# Questions at the Interface of a Minibinder and Estradiol 17-beta-dehydrogenase 8

The target is Estradiol 17-beta-dehydrogenase 8 from Rhabditida.

Target sequence: MLASRLAIVTGGGSGIGQEICKKLAASGARLIVADLKKSSALDTAKGLAGNGHEAFEMDVSKPDDVKNLRDFIQSTGAPPAVLVNCAGITKDATLLKMSQQQWQDVINVNLTSIFMLSQMVAREAITSQSPLSIVNVSSIVGKIGNFGQTNYAATKSGVIGFTKSAAKELATK

Starting minibinder, the first reference: HETTDIYDIVDEIDGITLRIHIELKRRGGIPYLMEIEARGVHSPRATSKLAEVLAELLAFLLRETKRPVQVVLIID

Structure prediction before any mutation:
Amino acid sequence: MLASRLAIVTGGGSGIGQEICKKLAASGARLIVADLKKSSALDTAKGLAGNGHEAFEMDVSKPDDVKNLRDFIQSTGAPPAVLVNCAGITKDATLLKMSQQQWQDVINVNLTSIFMLSQMVAREAITSQSPLSIVNVSSIVGKIGNFGQTNYAATKSGVIGFTKSAAKELATK
Amino acid sequence: HETTDIYDIVDEIDGITLRIHIELKRRGGIPYLMEIEARGVHSPRATSKLAEVLAELLAFLLRETKRPVQVVLIID
């Protein structure tokens, strides 16, 4: 039922991201499988039902990689219909021992990337007057916390708030 | 938004418990926000089933609405 609609899945090389890719492709979607590890993205893309799937190596925390993904999406000639923000990392430490880098790395990958990708993809879909669904993968840790994960918990809670605010704005389109 | 219709649904599918919070601008309309909390996702089979449910939902939304829809998926 997704009949050649373009879907982008970050973190699509493993875990639930990979499974989401498989099920979207089984529904007829054309996948861009984005992952930090090119081999993982390729392995996922090779296993997908249908044709026209692409593996895209990217670090979601890097604005230049987001720009390169935009250029790649534009080259397909298809407006994006689905974005799944599934990439994420942990860098656990107790609050008193957490370095600023452990904090910033997790913020950049799990939260800032969702803003950058959502903004870029929504602009592409609006320009093309095309429907778009954005799925942001969070965790119960964002609701209840977990020992050693102040950074991760903050990002997963922030994802919930970000999604709700974005929904209110984009519903007016 | 002065008025928003809200639905809270609990469902069980193949050992996964879903709590679904849905916001619509008008009663009976298509959602603009869905918050899906999925519990029991502890095996490859459960992960695959959750992905299947999500794919079916997205196909429905793209068929039935021209508006952007935002989903947050909370996995336990």

Every structure and every binding change described here is the output of a computational model judging predicted interfaces, not a laboratory measurement.

## The binder's first helix

What happens when the variant carries A to L at position 59, on helix 1 of the binder?

Result: The mutation is predicted to be neutral, and the reference stays as it was. In the reference, A59 rests against the target's M1 and L2. L59 meets the same two residues and no others, while two neighbours on the binder's helix give something up: A51 no longer contacts the target's K23, and A55 no longer contacts its L24. A likely reading is that the extra bulk is tolerated but finds no new partner to repay it.

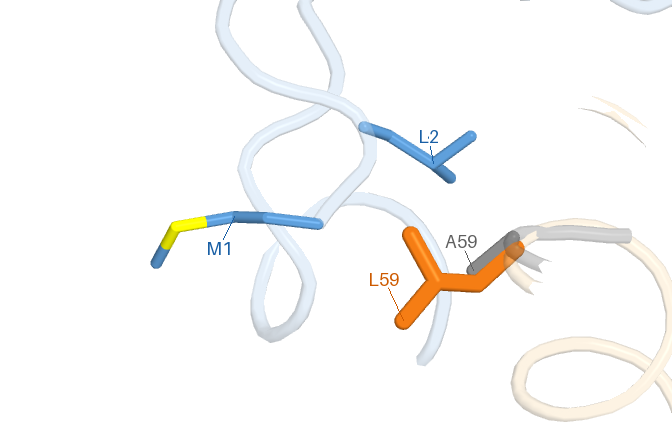
Close-up of A59L beside target residues M1 and L2, with the old side chain in gray, the new one in orange and the target's residues in blue. The close-ups each come from a single predicted structure, whose polar contacts are dashed; the discussion ignores those that don't recur across predictions.

What does A to G at position 51, also on helix 1, do to the reference?

Result: This variant is predicted to diminish binding, so it is not carried forward. A51 lies against the target's E19, I20 and K23, with its small methyl group turned toward the target's helix. G51 has no side chain to offer. Its contact with E19 disappears, and only faint contact with I20 and K23 remains. The loss probably reflects that missing methyl group, which is small but sits where the two surfaces meet.

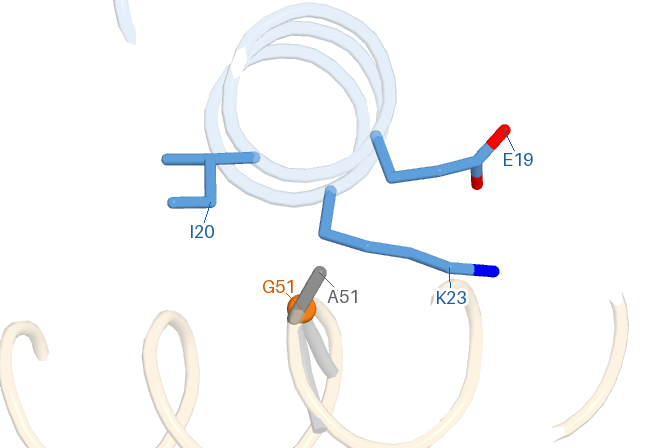
Close-up of A51G with target residues E19, I20 and K23.

How does the interface respond to L to F at position 54, on the same helix?

Result: A large loss is predicted, and the reference is kept. L54 bridges two nonpolar target residues, I20 and V135. F54 holds on to V135 but lets go of I20. Nearby, the binder's L50 loses its contact with the target's I16, and a new contact between the binder's R39 and the target's I140 does not make up for the damage. The bulkier, flat aromatic ring may simply fit this nonpolar spot less well than leucine does.

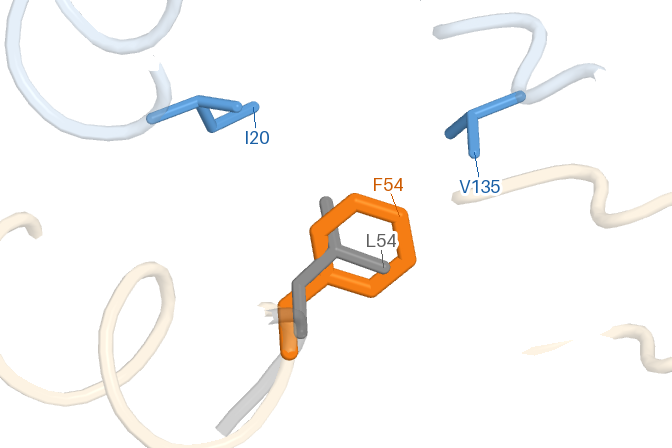
Close-up of L54F with target residues I20 and V135.

## A loop away from the target, and the helix again

Can G to D at position 28, in a binder loop with no steady contact to the target, matter at all?

Result: The mutation is predicted to be beneficial, and the variant becomes the new reference. Yet D28 touches the target no more than G28 did. The changes appear elsewhere, around binder strand 4. P68 reaches the target's L132, and the side chain of Q70 forms a hydrogen bond to the backbone of L132. The backbone of V69 gives up its backbone pairing with L132 and forms a hydrogen bond to S133 instead. Aspartate brings a negative charge where there was none, but these contacts do not explain how that would help, so the cause of the gain remains open.

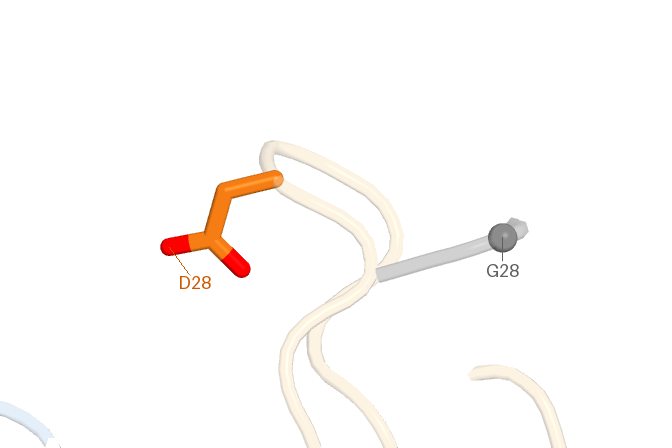
Close-up of G28D, with the old binder laid onto the new pose and no target residue close enough to be drawn.

With D28 now in the reference, what does A to V at position 55 of helix 1 bring?

Result: Binding is predicted to stay about the same, and the reference does not change. A55 sits against the target's K23 and L24, and V55 sits against the same pair. The one recorded difference is at a distance, where the binder's Q70 loses its contact with the target's I134. Valine is larger than alanine but still nonpolar, which may be why it is accepted here without adding anything.

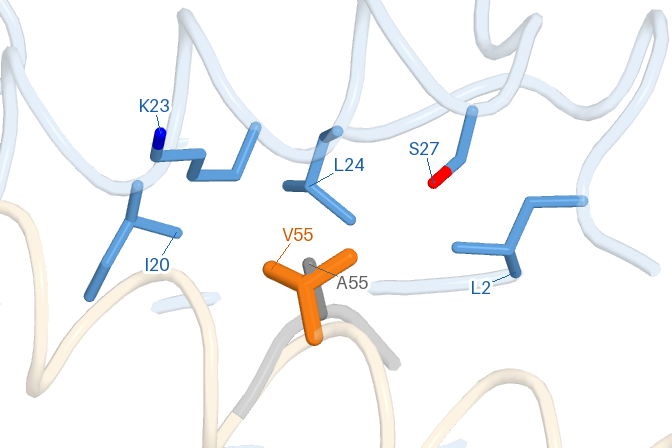
Close-up of A55V with target residues L2, I20, K23, L24 and S27.

## The loop leading into strand 4

What follows from K to P at position 66, in the loop between helix 1 and strand 4?

Result: A gain is predicted, and this variant is carried forward as the new reference, with D28 and P66 together. The residue itself does little at the surface: K66 only grazes the target's P131, and P66 only grazes S130 and P131. Its neighbours change more. The binder's L62 now meets the target's A81 and L132, and R67 comes up against K173. In exchange, E35 loses its salt bridge with K143, P68 leaves L132, and the backbone of V69 drops its hydrogen bond to S133. A compact nonpolar side chain may suit this edge better than a charged one, though such faint direct contacts cannot settle the matter.

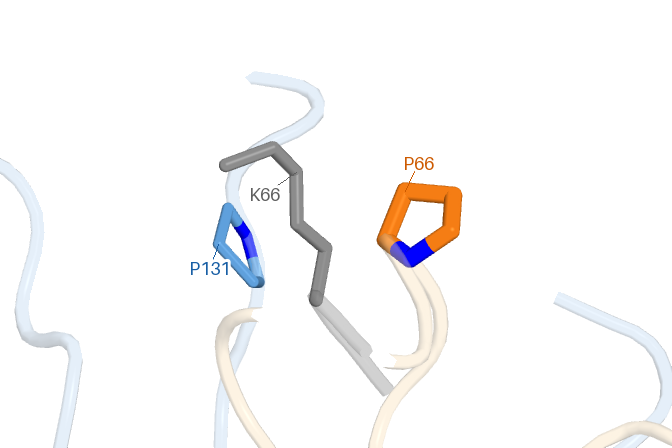
Close-up of K66P near target residue P131, with the old binder laid onto the new pose.

Does the negative charge matter when E is changed to Q at position 52, on helix 1?

Result: The mutation is predicted to be neutral, leaving the reference in place. E52 lies alongside the target's K23, and Q52 does the same. Glutamine is almost the same size as glutamate but carries no charge. Since the contact survives, the attraction between opposite charges probably contributes little at this position.

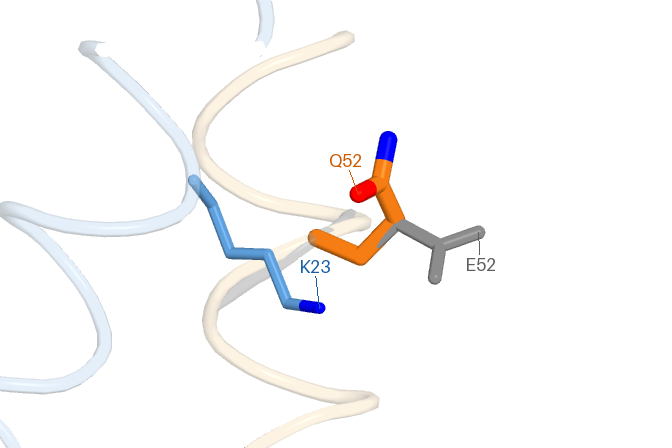
Close-up of E52Q with target residue K23.

What if P is changed to L at position 68, where the loop approaches strand 4?

Result: No real change in binding is predicted, and the reference stands. P68 touches the target's I126 and L170. The longer L68 keeps both and adds A122 and L132, while the backbone of R67 pairs with the backbone of L132. Against that, the binder's L33 loses K164, L62 loses L132, and the side chain of R67 loses its hydrogen bond to the backbone of A171. The larger nonpolar side chain does find more surface, but the losses around it may cancel the benefit.

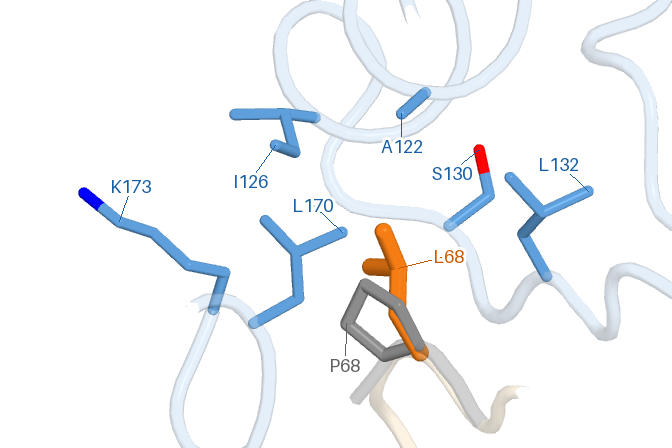
Close-up of P68L with target residues A122, I126, S130, L132, L170 and K173.

## Charged side chains facing the target's lysines

Is the salt bridge at position 37, on binder strand 3, needed when E is changed to H?

Result: This variant is predicted to be neutral, so the reference is unchanged. E37 forms a salt bridge with the target's K143. H37 has only slight contact with that lysine and, lacking a negative charge, cannot replace the bridge. The even outcome suggests that this one charge pair adds little to the predicted binding.

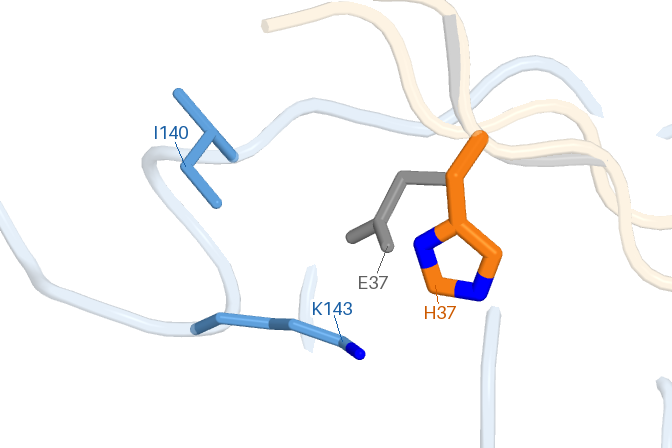
Close-up of E37H with target residues I140 and K143.

Can position 52 of helix 1 go from E to L, giving up polarity as well as charge?

Result: Predicted binding holds level, and the reference is retained. L52 still lies against the target's K23, as E52 does, and no other contact is recorded as changing. A lysine side chain has a long nonpolar stretch below its charged end, which may be enough for leucine to rest against.

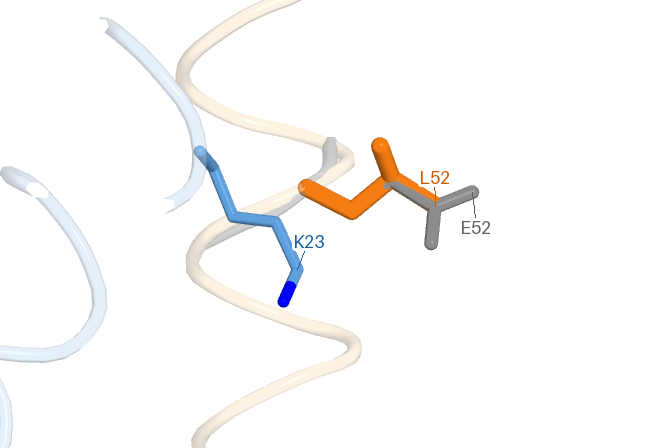
Close-up of E52L with target residue K23.

## Strand 4 alongside the target's strand

What does L to I at position 73, on binder strand 4, change?

Result: The mutation is predicted to be neutral, and the reference remains. The backbone of residue 73 pairs with the backbones of the target's N136 and S138, and both hydrogen bonds persist. Only the side chain's partner differs: L73 contacts V137, whereas I73 contacts V135. Leucine and isoleucine are equally nonpolar and similar in size, so exchanging one valine for another plausibly costs nothing.

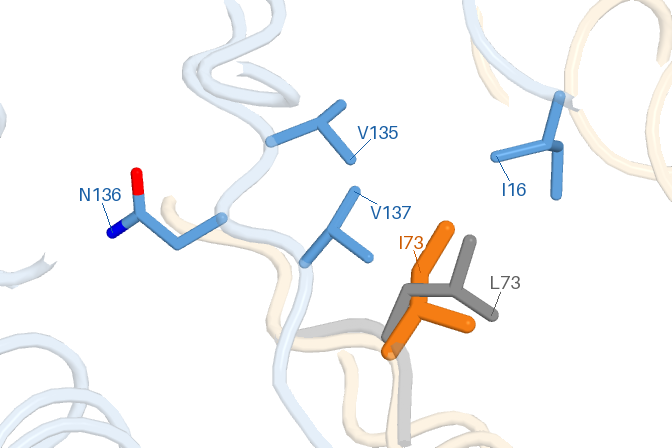
Close-up of L73I with target residues I16, V135, N136 and V137.

Does strand 4 accept a polar group, with V to T at position 71?

Result: Binding is predicted to be essentially unaffected, and the reference is not replaced. T71 keeps everything V71 had: backbone hydrogen bonds with the target's I134 and N136, and side-chain contact with V135. The binder's P68 also regains contact with L132. Threonine is close to valine in size, which may be why its added hydroxyl group is tolerated.

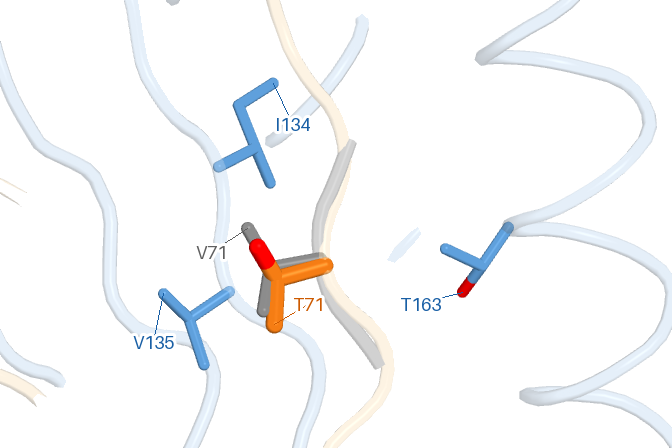
Close-up of V71T with target residues I134, V135 and T163.

How does the same strand take Q to P at position 70?

Result: The variant is predicted to be strongly deleterious, and the reference stays. Contacts alone would not suggest it. Q70 touches the target's I134, A166 and A167; P70 loses I134 but keeps both alanines and adds L170. Elsewhere, E35 recovers its salt bridge with K143, R67 meets A171, and P68 meets L132. The likelier problem is that proline has no backbone N-H and fits poorly within a strand.

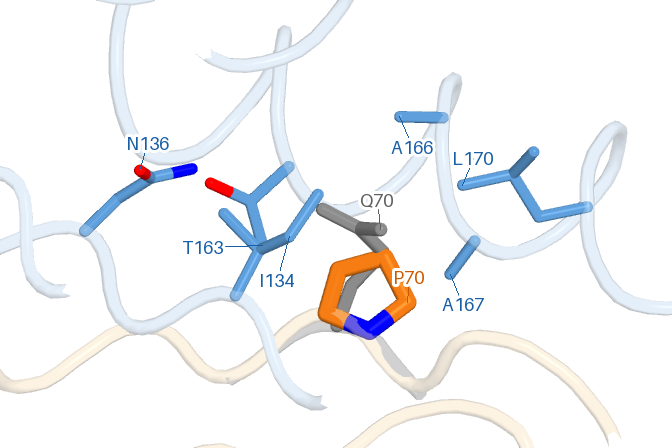
Close-up of Q70P with target residues I134, N136, T163, A166, A167 and L170.

## Helix 1 and the loop, with other side chains

At position 52 of helix 1, what does E to D do, keeping the charge but shortening the side chain?

Result: A large predicted loss follows, and the reference is kept. D52 still contacts the target's K23. Around it, the binder's L33 gains T163, E35 regains its salt bridge with K143, and R67 gains A171. R67 also loses its contact with K173 and its side-chain hydrogen bond to the backbone of A171, while L62 loses L132. These shifts do not clearly explain so large a drop. Aspartate is shorter than glutamate, glutamine or leucine, so reach may matter more than charge here, but that is only a tentative inference.

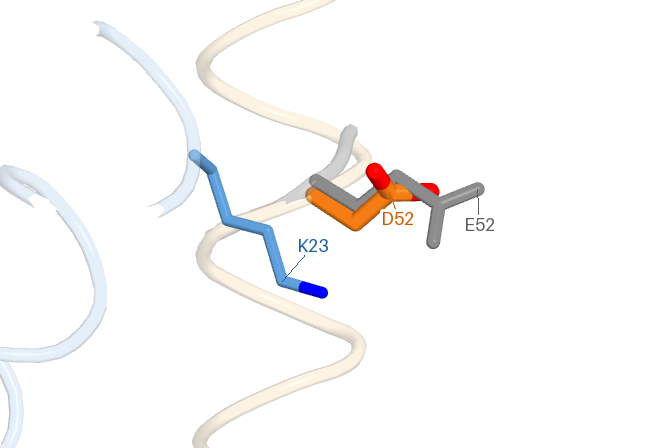
Close-up of E52D with target residue K23.

What does an aromatic side chain do at position 68, with P to Y?

Result: The change is predicted to be neutral, and the reference is left as it was. Y68 keeps P68's contacts with the target's I126 and L170 and adds S130, P131, L132 and K173. Its side chain also forms a hydrogen bond to the backbone of S130, and the backbone of R67 pairs with that of L132. Meanwhile L62 loses A81 and L132, and the side chain of R67 loses its hydrogen bond to the backbone of A171. As with leucine here, the larger side chain's new contacts may be offset by losses next door.

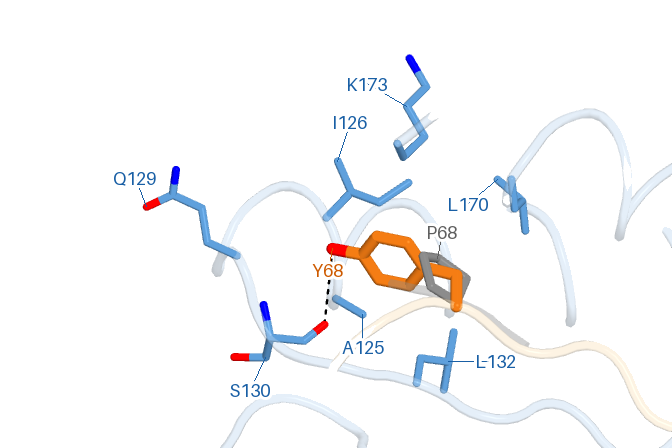
Close-up of P68Y with target residues A125, I126, Q129, S130, L132, L170 and K173.

## The whole interface

Which design is the overall best?

It is the last reference, which differs from the start by G to D at position 28 and K to P at position 66. It is predicted to bind far better than the starting design, and its modelled interface is a confident one, though whether it binds in reality is unknown.

Final design: HETTDIYDIVDEIDGITLRIHIELKRRDGIPYLMEIEARGVHSPRATSKLAEVLAELLAFLLRETPRPVQVVLIID

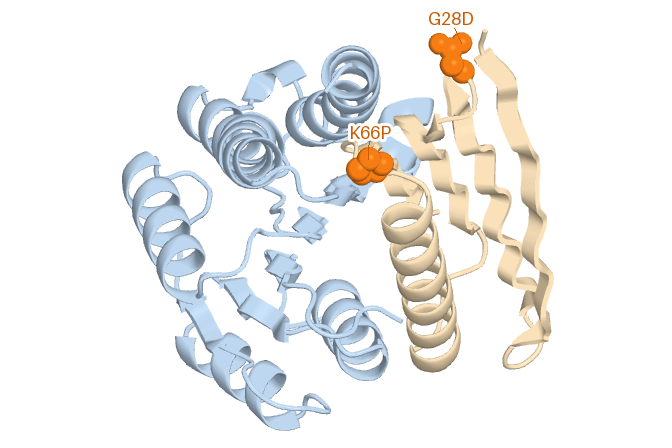
The whole final complex, with the target in pale blue, the binder in pale orange and the side chains that differ from the start as orange spheres.

What does this target want from a binder?

The predictions favor a helix and a strand working side by side. On helix 1, small or nonpolar side chains should face the target's I16, I20, K23, L24 and V135. Keep alanine rather than glycine at position 51 and leucine rather than phenylalanine at 54. Positions 55 and 59 accept larger nonpolar residues but do not profit from them. At 52, glutamate, glutamine and leucine are predicted to serve equally well beside K23, while aspartate is best avoided.

On strand 4, the backbone should stay free to pair with the target's strand from L132 to S138. Similar-sized replacements are tolerated at 71 and 73, but proline at 70 is strongly disfavored.

In the loop before that strand, proline is favored at 66, while 68 accepts proline, leucine or tyrosine alike. Aspartate at 28 is favored too, for reasons the contacts do not show. Finally, a salt bridge to K143 is no guarantee of better binding: losing the one at 37 is predicted to cost little, and the one at 35 returns in two variants that are predicted to be much worse.